Ranking antibody variants against a YozE SAM-like domain

The target, from a YozE SAM-like domain-containing protein of Eubacteriales: MSDFMKWLYAHYIRPQLDAAPPDDYEMPLSLLEGELTSEMAADYEKAREFTAIHAFLLGLRTGRGLPL

The starting antibody Fv: VH: QVELVQSGAEVKKPGESLKISCKGSGYKINYYYFGWVRQAPGKGLEWMGIILLGTSVTRYSPSFQGQVTISADKSISTAYLQWSSLKASDTAMYYCATKRPFRYRFQYWGQGTLVTVSS VL: DIALTQPASVSGSPGQSITISCTGTSSDTSIMDYLSWYQQHPGKAPKLMIYDAFFRASGVSNRFSGSKSGNTASLTISGLQAEDEADYYCSSYDFSNLMAVFGGGTKLTVL

The site is largely helical, with an acidic stretch from Asp18 to Glu26 and hydrophobic side chains such as Met27, Leu29 and Leu31 leading toward Glu33. Binder residues carry H: or L: for the heavy or light chain, target residues have no prefix, and numbering is sequential along each chain. Structures and outcomes alike are computed, not measured, and each binding change is a model's prediction for that variant's interface.

Problem: H:Val57 in CDR-H2 only grazes Gly34 and Glu35. What does H:V57N do?

Solution: The mutant ranks about level with the start, and valine stays. Asparagine merely brushes Leu31, so neither side chain seems to contribute much.

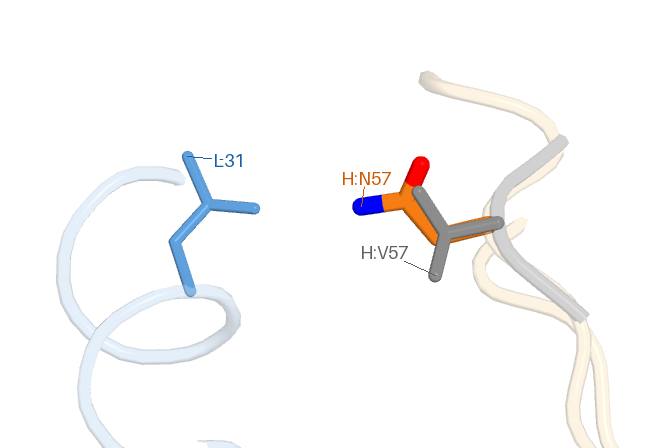
H:V57N near Leu31, with the old binder laid onto the new pose, the old side chain gray, the new orange and the target blue. Only one of the repeated predictions is pictured each time, with dashes for its possible hydrogen bonds; the description keeps to bonds found in a majority of the models.

Problem: H:Phe102 in CDR-H3 rests against Leu29, Glu33, Leu36 and Tyr44, and its backbone hydrogen-bonds to Glu33 and Arg48. Framework residue L:Tyr51 hydrogen-bonds to Asp18. How do H:F102Y and L:Y51H fare together?

Solution: They rank lower and are dropped. The model cannot place this binder reliably, so contacts offer no explanation.

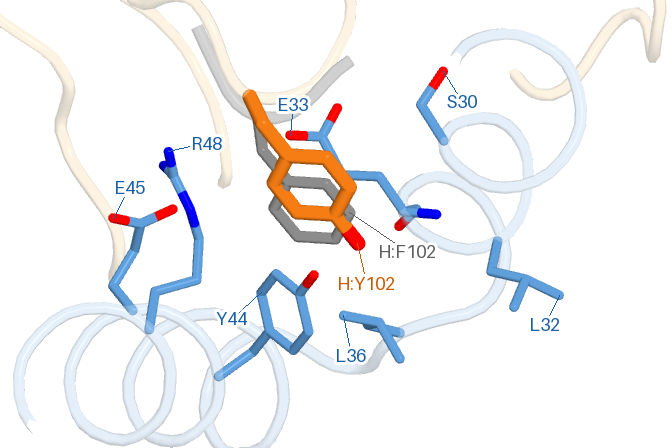
H:F102Y with Leu32, Glu33, Leu36 and Tyr44.

Problem: L:Phe55 in CDR-L2 lies against Ala10 and Pro15. What follows from L:F55Q?

Solution: The mutation is predicted to strengthen binding and is kept. Glutamine still touches Pro15 and hydrogen-bonds to the Ala10 backbone, which a phenyl ring cannot do. That bond may explain the gain.

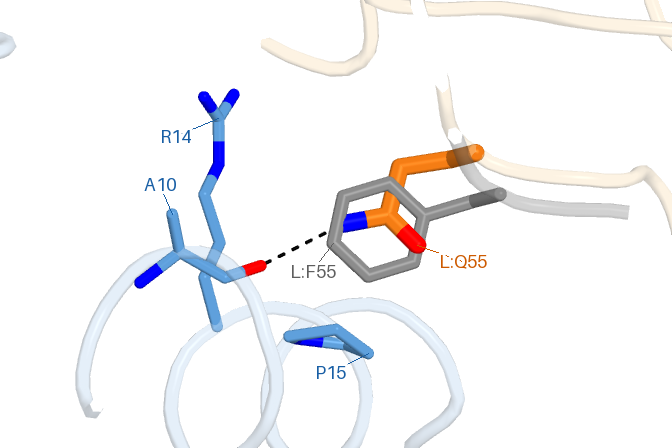
L:F55Q with Ala10, Arg14 and Pro15.

Problem: H:Thr55 in CDR-H2 hardly reaches Met27 and Leu31. Where does H:T55L rank?

Solution: Higher, making it the best design so far. Leucine settles against both residues, and its longer, nonpolar side chain probably suits this hydrophobic patch.

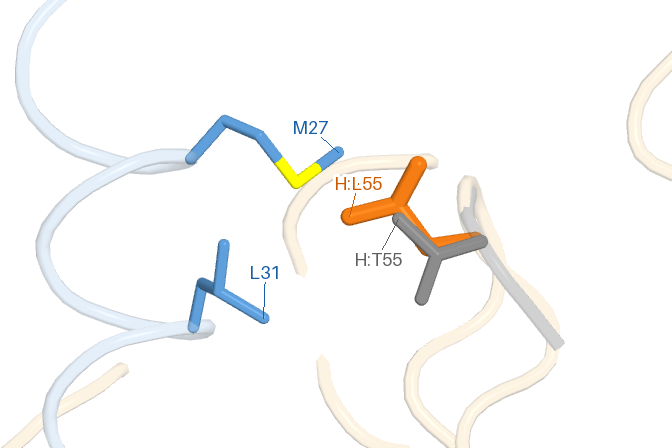
H:T55L with Met27 and Leu31.

Problem: H:Tyr33 in CDR-H1 touches Ser30 and hydrogen-bonds to its backbone, while L:Ala100 in CDR-L3 has no consistent target contact. What about H:Y33W with L:A100F?

Solution: The pair comes out ahead in the prediction, and both carry forward. Tryptophan covers Glu33 and Gly34 and hydrogen-bonds to Glu33, whose backbone also gains a bond from H:Arg59. L:Phe100 makes no lasting contact, but an indirect contribution cannot be excluded.

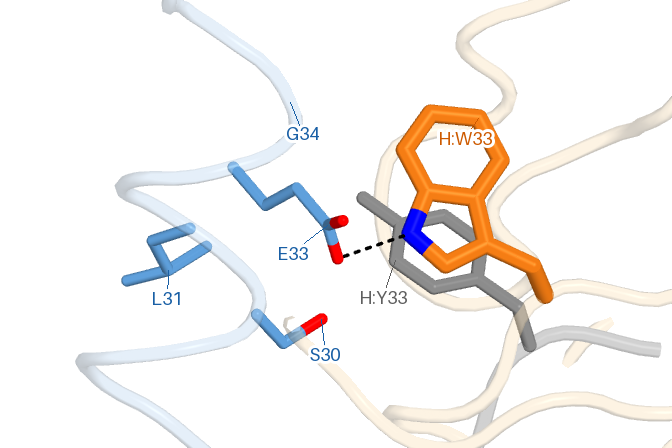
H:Y33W with Ser30, Leu31, Glu33 and Gly34.

Problem: H:Lys99 in CDR-H3 forms a salt bridge with Glu33, and L:Leu98 in CDR-L3 touches Ser38. What happens with H:K99R and L:L98Y?

Solution: By the model, this mutant is less likely to bind, so neither mutation stays. Arginine preserves the bridge and tyrosine bonds to the backbones of Leu36 and Ser38. However, H:Phe102 loses its backbone bond to Arg48, perhaps because the bulkier residues shift the fit.

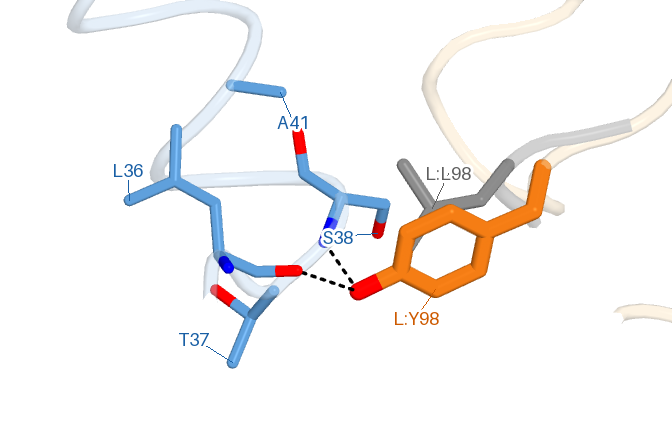
L:L98Y with Leu36, Thr37, Ser38 and Ala41.

Problem: H:Phe102 now sits among Leu29, Leu32, Glu33, Leu36 and Tyr44. How does H:F102R compare?

Solution: It falls behind in the prediction and is set aside. Arginine retains the backbone bonds but loses Leu32 and Leu36 and lies near the likewise positive Arg48. Poorer packing and repulsion are the likely costs.

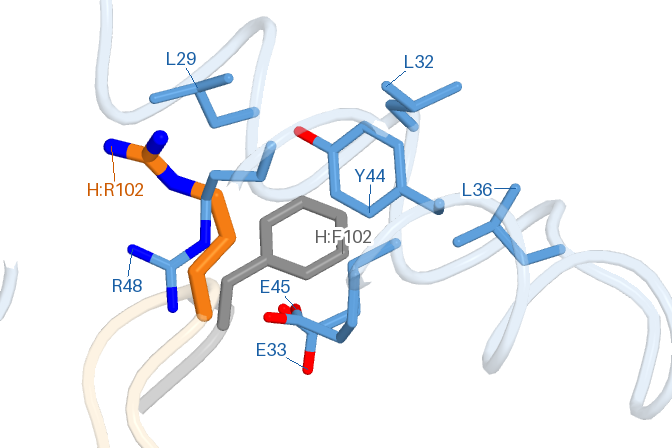
H:F102R with Leu29, Leu32, Leu36, Tyr44 and Arg48.

Problem: Return to L:Leu98, against Ser38. What does L:L98V do alone?

Solution: Binding is predicted to weaken, so leucine remains. The shorter valine has no steady contact, and backbone bonds from L:Ser96 to Ser38 and H:Phe102 to Arg48 disappear. Leucine's size may help seat this loop.

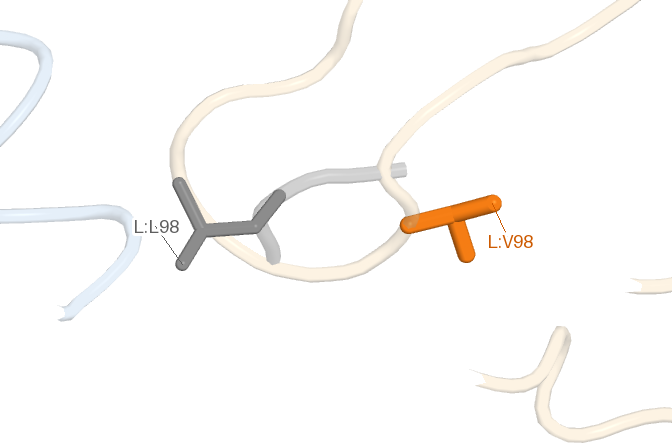
L:L98V, with the old binder laid onto the new pose and no target residue near enough to draw.

Problem: H:Leu55 now touches only Leu31, and L:Tyr34 in CDR-L1 leans on Arg14. What comes of H:L55Y with L:Y34P?

Solution: This mutant ranks higher and becomes the best design so far. Tyrosine keeps the Leu31 contact, while proline has no regular partner. Elsewhere, H:Tyr27 gains contact with Asp23 and hydrogen bonds to Asp24. That adjustment may be the benefit, though neither mutation can be credited alone.

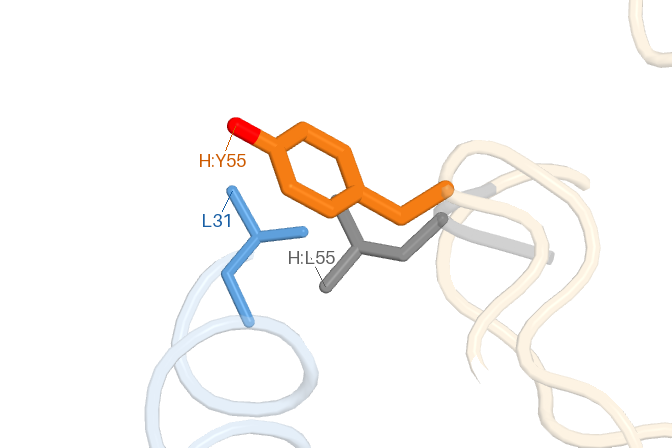
H:L55Y with Leu31.

Problem: H:Pro101 meets Met27, Leu29 and Ser30, next to H:Phe102 in its leucine-lined pocket. How does the model judge H:P101Y with H:F102I?

Solution: The pair comes out behind and is discarded. Tyrosine makes broad contact, including a hydrogen bond to Tyr44, but isoleucine loses the pocket's leucines, and H:Tyr27 releases Asp24. The new contacts apparently cannot repay those losses.

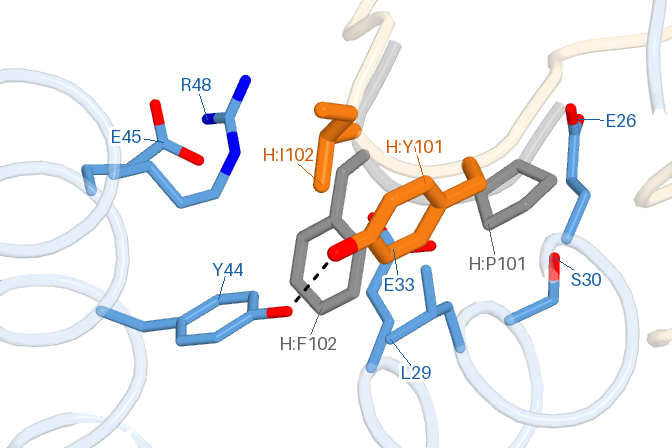
H:P101Y and H:F102I with Glu26, Leu29, Glu33, Tyr44 and Arg48.

Problem: H:Lys28 in CDR-H1 touches Met27 and forms a salt bridge with Asp24. What is the effect of H:K28D?

Solution: The mutant ranks lower, and lysine stays. Aspartate finds no stable contact, plausibly because a negative charge is unwelcome beside this acidic loop.

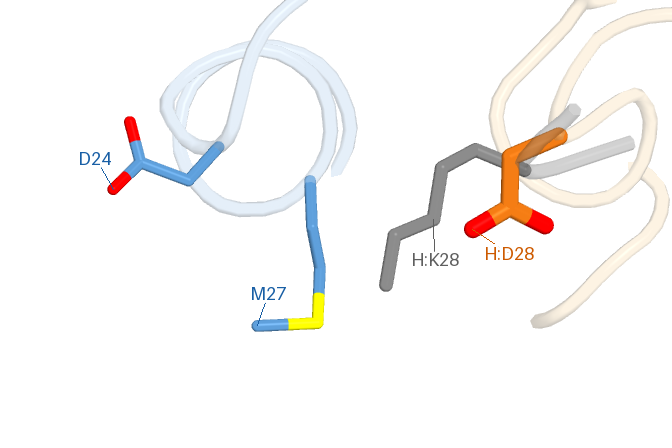
H:K28D with Asp24 and Met27.

Problem: H:Phe102 still contacts Leu29, Leu32, Glu33, Leu36 and Tyr44. What should we expect of H:F102K?

Solution: It is predicted to weaken binding greatly and is rejected. Lysine reaches Glu45 for a salt bridge but abandons the leucines, and the H:Tyr27 bonds to Asp24 vanish. A charge pair seems a poor substitute for filling this pocket.

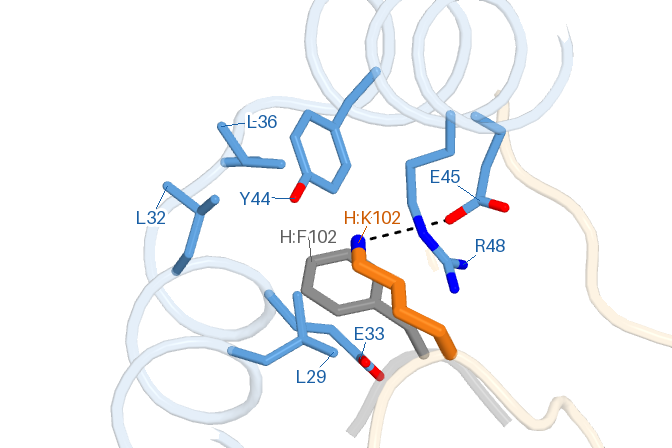
H:F102K with Leu29, Leu32, Leu36, Tyr44 and Glu45.

Problem: Consider again H:Lys28, paired with Asp24. Where does the uncharged H:K28V land?

Solution: Behind the best design so far in the prediction, so it is not kept. Valine touches Pro22, but the salt bridge goes, as do the H:Tyr27 bonds to Asp24. Together with the aspartate mutant, this suggests that positive charge matters here.

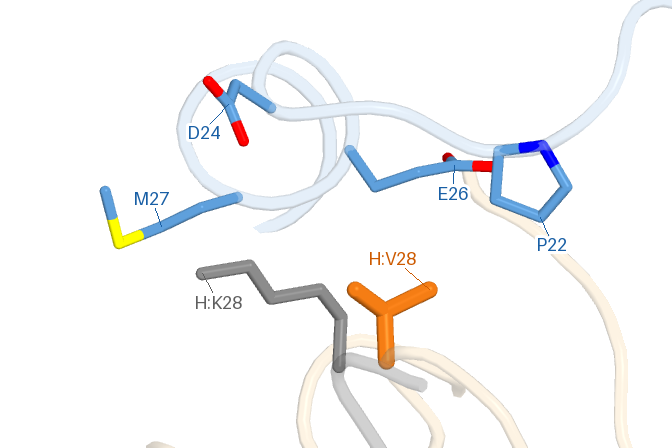
H:K28V with Pro22, Asp24, Glu26 and Met27.

Problem: H:Leu52 in CDR-H2 contacts Ser30 and Leu31. H:Arg103 in CDR-H3 bonds to the backbones of Leu17 and Asp18 and pairs with Glu26. What do H:L52I and H:R103I bring?

Solution: The model finds this mutant far less likely to bind, and both are dropped. H:Ile52 keeps only Ser30, and H:Ile103 simply rests on Asp18. Losing arginine's polar bonds is a plausible cause, though the mutations are not tested separately.

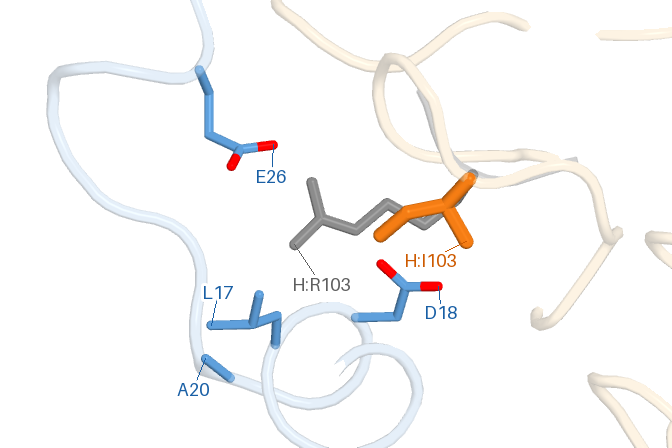
H:R103I with Leu17, Asp18, Ala20 and Glu26.

Problem: H:Arg100 in CDR-H3 bridges to Glu26, bonds to the Ala20 backbone and touches Pro22 and Met27. L:Leu98 still meets Ser38. How do H:R100Y and L:L98H rank?

Solution: Far lower, so neither is adopted. Tyrosine lies against Pro21, Pro22 and Met27 without arginine's polar bonds, while histidine bonds to the backbones of Leu36 and Ser38. The missing charge probably hurts, but replacing leucine may too.

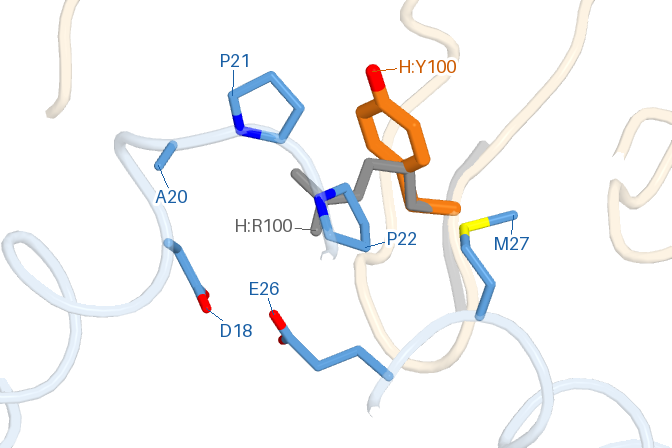
H:R100Y with Ala20, Pro21, Pro22, Glu26 and Met27.

The best design overall carries H:Y33W, H:T55Y (by way of leucine), L:Y34P, L:F55Q and L:A100F. It ranks far higher than the start, and its interface is predicted with confidence.

Its sequence: VH: QVELVQSGAEVKKPGESLKISCKGSGYKINYYWFGWVRQAPGKGLEWMGIILLGYSVTRYSPSFQGQVTISADKSISTAYLQWSSLKASDTAMYYCATKRPFRYRFQYWGQGTLVTVSS VL: DIALTQPASVSGSPGQSITISCTGTSSDTSIMDPLSWYQQHPGKAPKLMIYDAFQRASGVSNRFSGSKSGNTASLTISGLQAEDEADYYCSSYDFSNLMFVFGGGTKLTVL

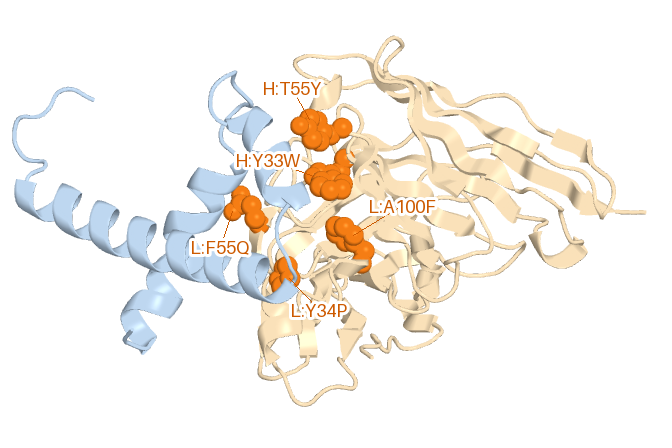
The final complex, with the target pale blue, the binder pale orange and side chains that differ from the start as orange spheres.

What, then, does this target want? The predictions favor an interface centred on CDR-H3, with phenylalanine at H:102 among Leu29, Leu32, Leu36 and Tyr44. Around it, positive side chains meet the target's acids: H:Lys28 at Asp24, H:Lys99 at Glu33, H:Arg100 and H:Arg103 at Glu26, and H:Arg105 at Asp18. Toward the edges, the model prefers a sizeable side chain at H:55 against Leu31, glutamine at L:55 near Pro15, and leucine at L:98 against Ser38. H:Trp33 over Glu33 and Gly34, L:Pro34 and L:Phe100 are supported only as parts of paired mutations.

The predictions argue against putting a positive charge in the phenylalanine pocket, removing the basic residues that face the acidic stretch, or shortening L:Leu98. They also caution against trusting an added hydrogen bond or salt bridge without asking what the rest of the interface gives up for it.